# Mutating a nanobody against a CGNR zinc finger protein

The target was a zinc finger CGNR domain-containing protein from Mycobacteriaceae: MSPTSTSSHSSEPLPILLANTVSIARGRVEDALADPSKVNGWVGTTGEQFALFPPPSSTEHIDESDAVRLVSLRDAVRRLAAEKTRDPRTLGQSPVTDVATATSILNASAALGSVWPELQWHGPEAFRRDVWADGTYVDALTTIIARQTMELMTSPQWDRLRPCLAPGCAYFFVKDHLRRQWCAAACGNRARVARHAQRHSTD

The starting binder was a 117-residue nanobody: QVQLQESGGGLVQPGGSLRLSCAASGSNVIINAMGWYRQAPGKQRELVAAIFRRGSTYYADSVKGRFTISRDNAKNTVYLQMNSLKPEDTAVYYCTAVSKEERRMYWGQGTQVTVSS

In silico complex, binder last:
């Protein structure tokens, strides 16, 4: 892919990155948030994208209850994404069984932490920082992601959400241009190979 | 209304030390976190160190091992001990504080630290 030929990157909005912590490997559902250590790893990597104050302490990453709340939000987001897209996939489905429950989880997550935005004006530029005061860094991040989910779901991007239908994929993606069919190039290759094999086996 | 007053800045030779102080005054609210940002000429304001009410801390990589942040909760005062100072530490240092009750992040007026021979 030429760096000058597209206006967008393969990076997804944060709620979709959270949703894509569920994957399929060797026919089995895998969860990048399967335990608190993995949650802390994901939060550490993902949280680098935010100028959150105070920043996380190196010793406060092991609270199991805040990890459960983030996973609950992830499952609610996947349920609502599946509803929006009429997702036909049967593997990797969210354990949240209905839209009302998913919406309730989303609303509770958005109200979870004491998190608010602050605008900082510095010369010719302004930038935004999210500030949090109580609870844990993971709860603050869960709150931010839930609010970003609400913004996504009420924006034109929500209408561009698609499930990746490549064989063995559980991901969602937001079409950043009309011709995008897959969450990643590797998924497109897998789909082309599978279609070719199917034509030869059925003939 | 919370007000932050910094003190302790000044001119120091490379390798020297300074101790910054910042006292929060005003209404009787709990200050949940305090910290220090700095801004060098022509650069963006950057977080240097922070301390939570419960005592956990954060340091930017550029200052780890040289700077120590501490807090006196009874006085609502934060301190930044700056050792082994380098010319690149030259900046205006700003105290910050966060109150959940006020839903505000407060800033001091800044104190100049200059490291030069």
């Amino acid at each position: 892919m030429s760096p000058t030929s597209t206006s967008s990157h393969s990076s997804e909005p944060l709620p979709i990155l959270l949703a894509n912590t569920v994957s399929i490997a060797r026919g089995r559902v895998e969860d990048a948030l399967a335990d608190p250590s993995k949650v802390n790893g994901w939060v550490g990597t993902t949280g680098e994208q935010f100028a959150l104050f105070p920043p996380p302490s190196s010793t406060e990453h092991i609270d199991e209850s805040d990890a459960v709340r983030l996973v609950s939000l992830r499952d609610a987001v996947r349920r609502l994404a599946a509803e929006k897209t009429r997702d036909p996939r049967t593997l990797g489905q969210s354990p949240v069984t209905d839209v009302a429950t998913a919406t309730s989880i989303l609303n509770a997550s958005a109200a979870l932490g004491s998190v608010w935005p602050e605008l900082q004006w510095h010369g010719p530029e302004a930038f935004r920082r999210d500030v949090w005061a109580d609870g844990t860094y993971v709860d603050a991040l869960t709150t931010i992601i839930a609010r970003q989910t609400m913004e996504l779901m009420t924006s034109p991007q929500w209408d561009r959400l698609r499930p990746c239908l490549a064989p063995g994929c559980a991901y969602f993606f937001v079409k950043d241009h009309l011709r995008r069919q897959w969450c990643a190039a590797a998924c497109g290759n897998r789909a082309r190979v599978a279609r070719h094999a199917q034509r030869h086996s059925t003939d | 209304q919370v007000q932050l007053q910094e003190s302790g800045g000044g001119l120091v030779q490379p390798g020297g030390s300074l101790r910054l102080s910042c006292a929060a005054s005003g209404s009787n609210v709990i200050i949940n976190a305090m910290g220090w940002y700095r801004q060098a000429p022509g650069k963006q304001r950057e977080l240097v160190a922070a301390i939570f009410r419960r005592g956990s801390t954060y340091y930017a990589d550029s200052v780890k091992g040289r700077f120590t942040i501490s807090r006196d909760n009874a006085k609502n005062t934060v301190y930044l001990q700056m050792n082994s100072l380098k010319p690149e530490d030259t900046a205006v240092y700003y105290c910050t504080a966060v109150s959940k009750e006020e839903r505000r992040m407060y800033w001091g007026q800044g104190t100049q630290v200059t490291v030069s021979s």

The site combined a target loop, running from F53 to E60, with strands carrying W116, E118, R129 and V131 and an adjoining loop at A133 and D134. Numbering is sequential along each chain and follows no antibody scheme. All structures and binding changes here were computed by a predictive model, not measured. Each design was compared with the incumbent, the best one up to that point.

## F52L

Binder F52, in CDR2, had no contacts to inspect, because the model could not place the starting nanobody reliably. The binder carrying F52L far outperformed it in predicted binding and became the incumbent. L52 rested against target P54. A smaller, more flexible hydrophobic side chain may have fitted beside that proline more easily than a rigid ring.

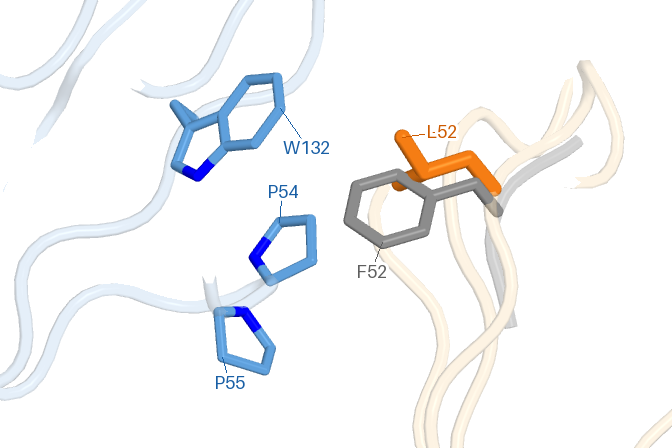
F52L near target P54, P55 and W132, with the old side chain gray, the new one orange and target residues blue. Dashes in these pictures mark polar contacts in a single prediction; the text follows the consensus of the predictions, so the two can differ.

## A50P

Binder A50, also in CDR2, lay against target F53. According to the model, A50P greatly decreased binding. No dependable complex emerged, perhaps because proline removes a backbone hydrogen bond donor and can distort a strand.

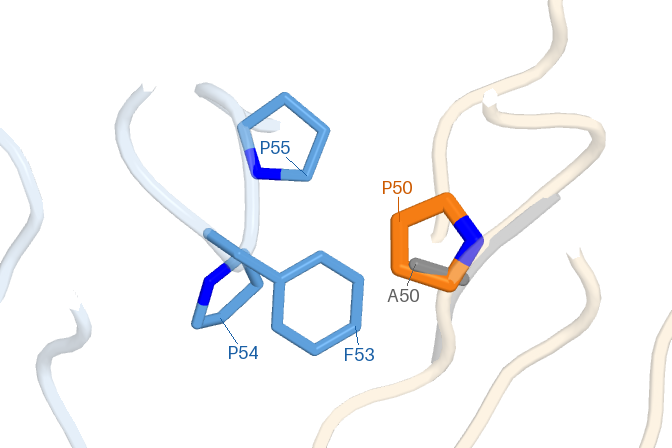
A50P, overlaid on the earlier pose, with target F53, P54 and P55.

## A33P/R103Y

Binder A33, in CDR1, touched target P54, while R103, in CDR3, leaned on target W116 and made a backbone hydrogen bond to it. A33P/R103Y appeared highly detrimental to predicted binding. The nanobody's placement became uncertain, and the effects of the two mutations could not be separated.

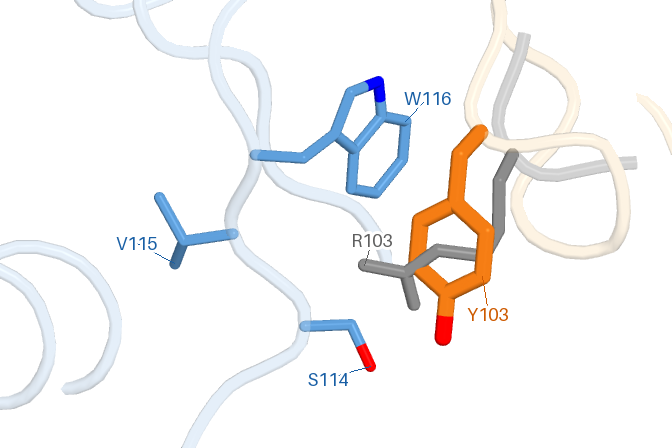
R103Y beside target S114, V115 and W116.

## R103V

This design changed only binder R103, the partner of target W116. The prediction was that R103V left the nanobody binding far less tightly. It had no well-defined position, suggesting that a short, branched valine could not replace arginine's long side chain against the tryptophan.

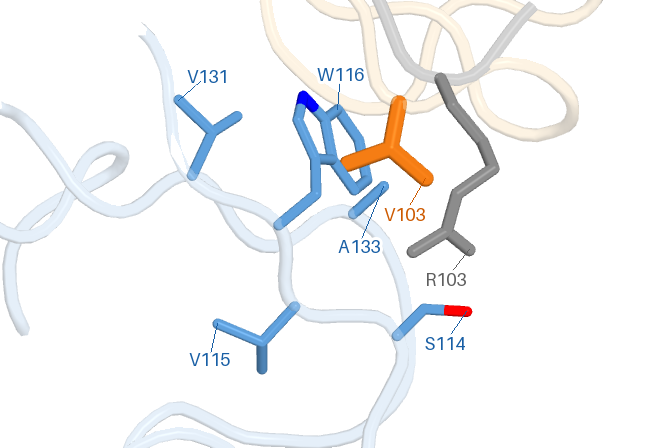
R103V, overlaid on the earlier pose, with target S114, V115, W116, V131 and A133.

## G35L

Binder G35, at the end of CDR1, only grazed target F53. The computed verdict on G35L was strongly destabilizing for binding. The model no longer settled on a complex. Glycine's faint contact need not have meant spare room, and leucine probably crowded its surroundings.

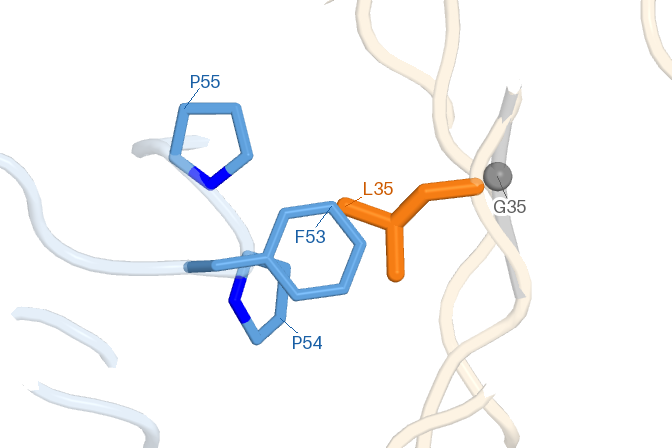
G35L, overlaid on the earlier pose, with target F53, P54 and P55.

## R103A

Alanine trimmed away most of the binder side chain that lay on target W116. With R103A, the nanobody fell far short of the incumbent in predicted binding and could not be placed reliably. Alanine can still make backbone hydrogen bonds, so this result, like that for valine, suggested that the arginine side chain itself mattered.

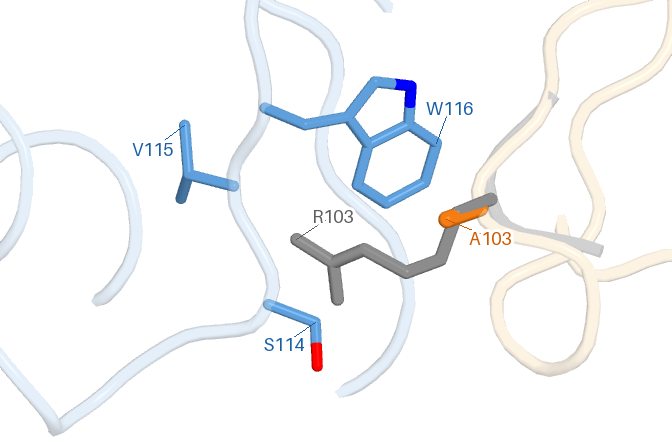
R103A beside target S114, V115 and W116.

## R104I

The neighboring binder residue, R104, brushed target W116 and E118. In the model, R104I decreased binding. Isoleucine kept a faint contact with W116 but none with E118, and binder Q44 newly met target F127. Losing a positive charge near the acidic E118 may have outweighed that gain.

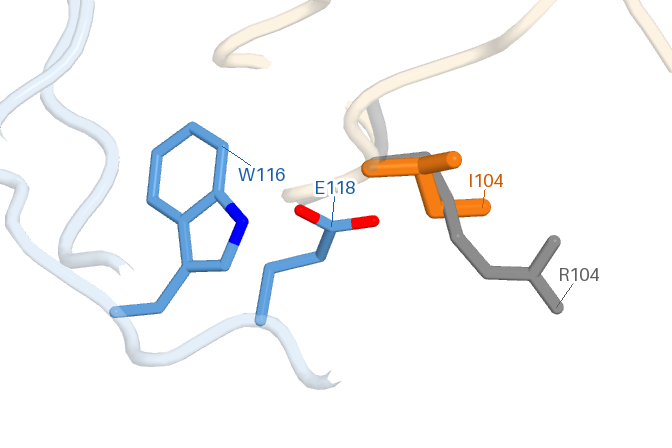
R104I beside target W116 and E118.

## A33G

Glycine removed the methyl group from binder A33, which sat against target P54. A33G appeared very harmful to modelled binding. No clear binding arrangement remained, plausibly because a small hydrophobic contact was gone and CDR1 had become more flexible.

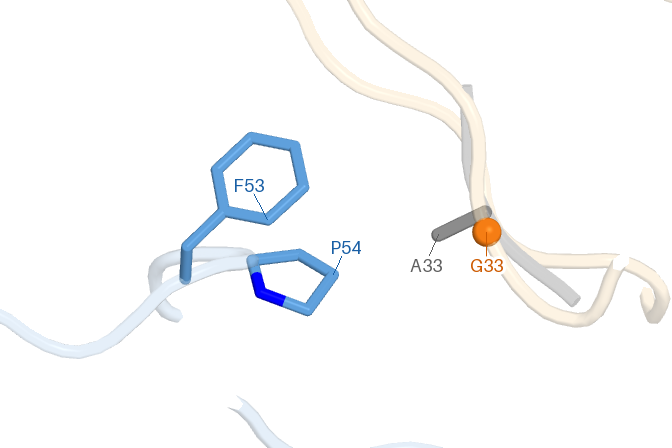
A33G near target F53 and P54.

## A33M

Methionine put a long side chain at the same binder position facing target P54. A33M was predicted to leave the nanobody binding much less tightly. Its placement was again uncertain. Together with the glycine result, this suggested a space that needed filling but had limited depth.

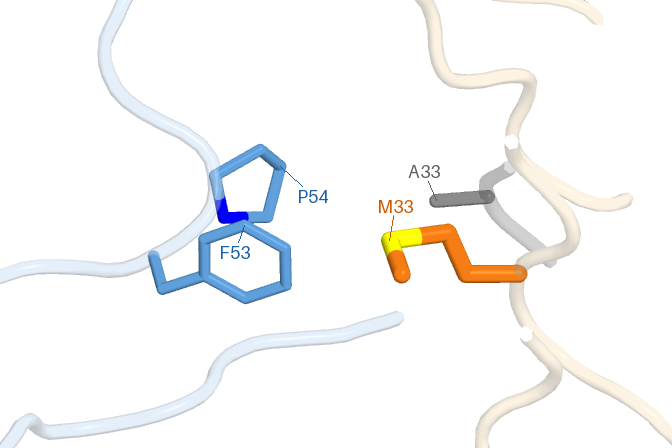
A33M near target F53 and P54.

## M105R

Binder M105, in CDR3, nestled among target F53, E118, R129 and V131, with a backbone hydrogen bond to E118. The model judged M105R strongly destabilizing for binding. It offered no trustworthy complex, but a positive charge would probably sit poorly beside hydrophobic F53 and V131 and positive R129.

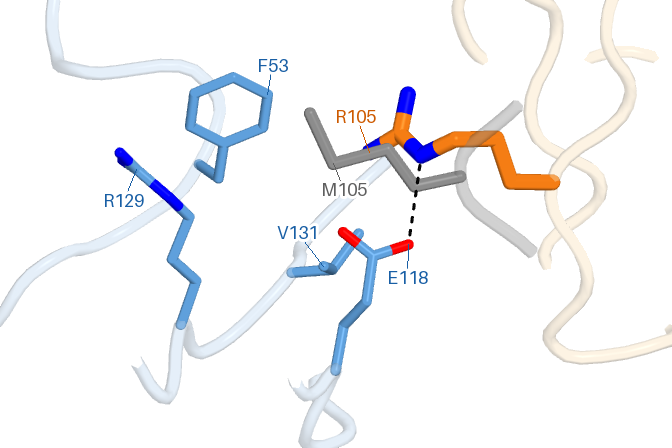
M105R among target F53, E118, R129 and V131.

## N32S

Binder N32, in CDR1, pressed against target A133. The nanobody carrying N32S outperformed the incumbent in predicted binding, so N32S/F52L was carried forward. Serine only skimmed A133, but binder R103 gained hydrogen bonds to target S114 and the backbone of V115. The benefit may have been indirect, with a smaller CDR1 residue letting CDR3 settle against the target strand.

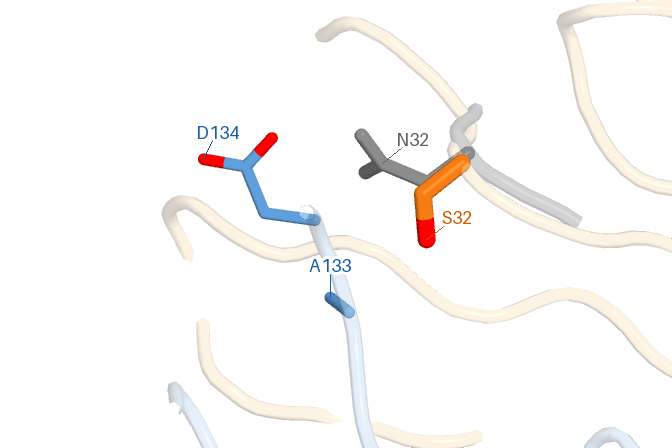
N32S beside target A133 and D134.

## S32Y/R103V

Binder S32 now touched target A133 lightly, while R103 engaged target S114, V115 and W116. According to the model, S32Y/R103V sharply decreased binding, leaving no reliable complex. R103V had already been damaging alone and could account for the loss, so the tyrosine's effect remained unknown.

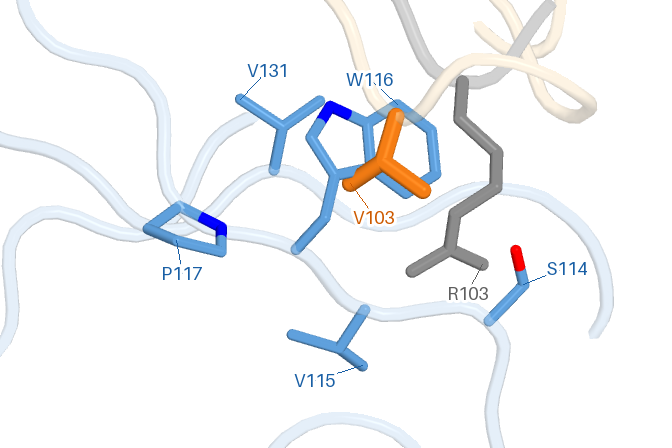
R103V, overlaid on the earlier pose, with target S114, V115, W116, P117 and V131.

## M105R on the N32S/F52L background

In this incumbent, binder M105 still contacted target F53, E118, R129 and V131. M105R appeared detrimental to predicted binding, though this time the complex could be interpreted.

R105 lay against F53 and formed a salt bridge with E118, but lacked methionine's contacts with R129 and V131. Binder Y37 lost its hydrogen bond and packing with target R129, and binder A33 left target P54. New contacts from binder K100 to target S114 and binder W107 to target H122 did not compensate. Repulsion from R129 may have shifted the interface.

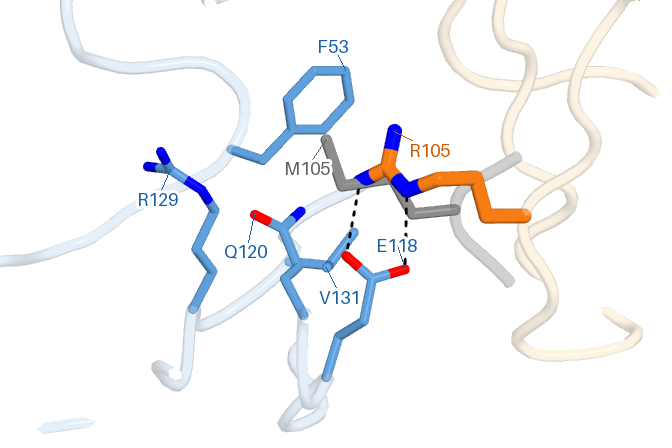
M105R among target F53, E118, Q120, R129 and V131.

## A33V/L52R

Binder A33 and L52 both touched target P54, and L52 by now also reached target W132. A33V/L52R was predicted to leave the nanobody binding more tightly, and both mutations joined the incumbent.

V33 contacted target F53, P54 and A133. R52 kept leucine's packing partners and added hydrogen bonds to the backbone of W132 and A133. Binder S32 and Q39 gained hydrogen bonds to the target backbone at A133 and H122, respectively, and binder V98 met A133. In exchange, binder R54 and S56 lost their polar links to target E60, and binder Y37 stopped packing against target R129.

Valine plausibly filled the space without methionine's length, while arginine offered both a nonpolar stem and a hydrogen-bonding tip. Neither was tested alone, so the credit belonged to the pair.

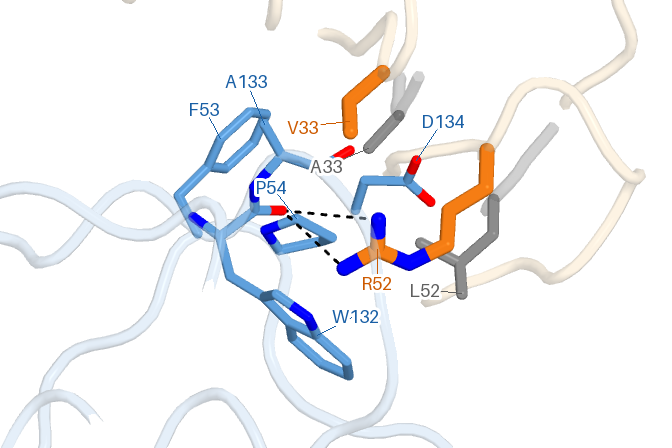
A33V and L52R with target F53, P54, W132, A133 and D134.

## S32N/M105E

Binder S32 hydrogen-bonded to the backbone of target A133, and binder M105 rested on target F53 and E118. The computed verdict on S32N/M105E was strongly destabilizing for binding.

N32 touched A133 without the hydrogen bond. E105 formed a salt bridge with target R129 but sat close to the likewise negative E118, and binder Q39 and R45 lost their hold on target H122. Both charge repulsion and the reversal of N32S may have contributed.

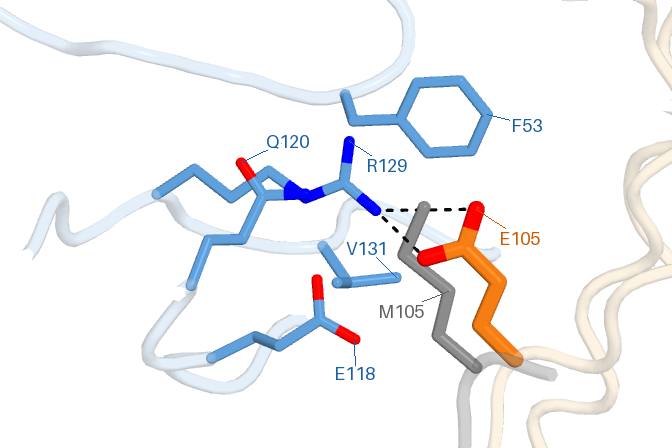
M105E among target F53, E118, Q120, R129 and V131.

## What this target wants

The best design carried N32S/A33V/F52R and was predicted to bind far better than the start, with a confidently modelled interface: QVQLQESGGGLVQPGGSLRLSCAASGSNVIISVMGWYRQAPGKQRELVAAIRRRGSTYYADSVKGRFTISRDNAKNTVYLQMNSLKPEDTAVYYCTAVSKEERRMYWGQGTQVTVSS

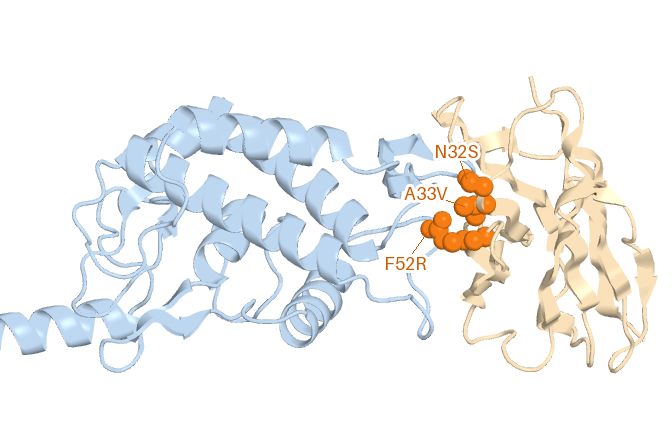
The final complex, with the target pale blue, the binder pale orange and side chains that differ from the start as orange spheres.

The predictions favored a close hydrophobic fit around target F53, supplied by binder V33, Y37, L47, A50, T96, V98 and M105. Polar contacts surrounded it: binder R54 and K100 formed salt bridges with target D134, while framework residues Q39 and R45 hydrogen-bonded to target H122, and Y37 to target R129.

On the binder, the model preferred a small serine at 32, and a compact valine at 33 paired with arginine at 52, with S32 and R52 bonding to the target backbone. It also favored keeping arginine at 104, and at 103 against target W116, even though R103 ended up near the like-charged target R147.

At binder position 105, the predictions favored neutral methionine. With target E118 and R129 both nearby, either charge could find a partner but risked repulsion too. The other changes to avoid, according to the model, were proline at 50, leucine in place of G35, glycine or methionine at 33, and short side chains at 103.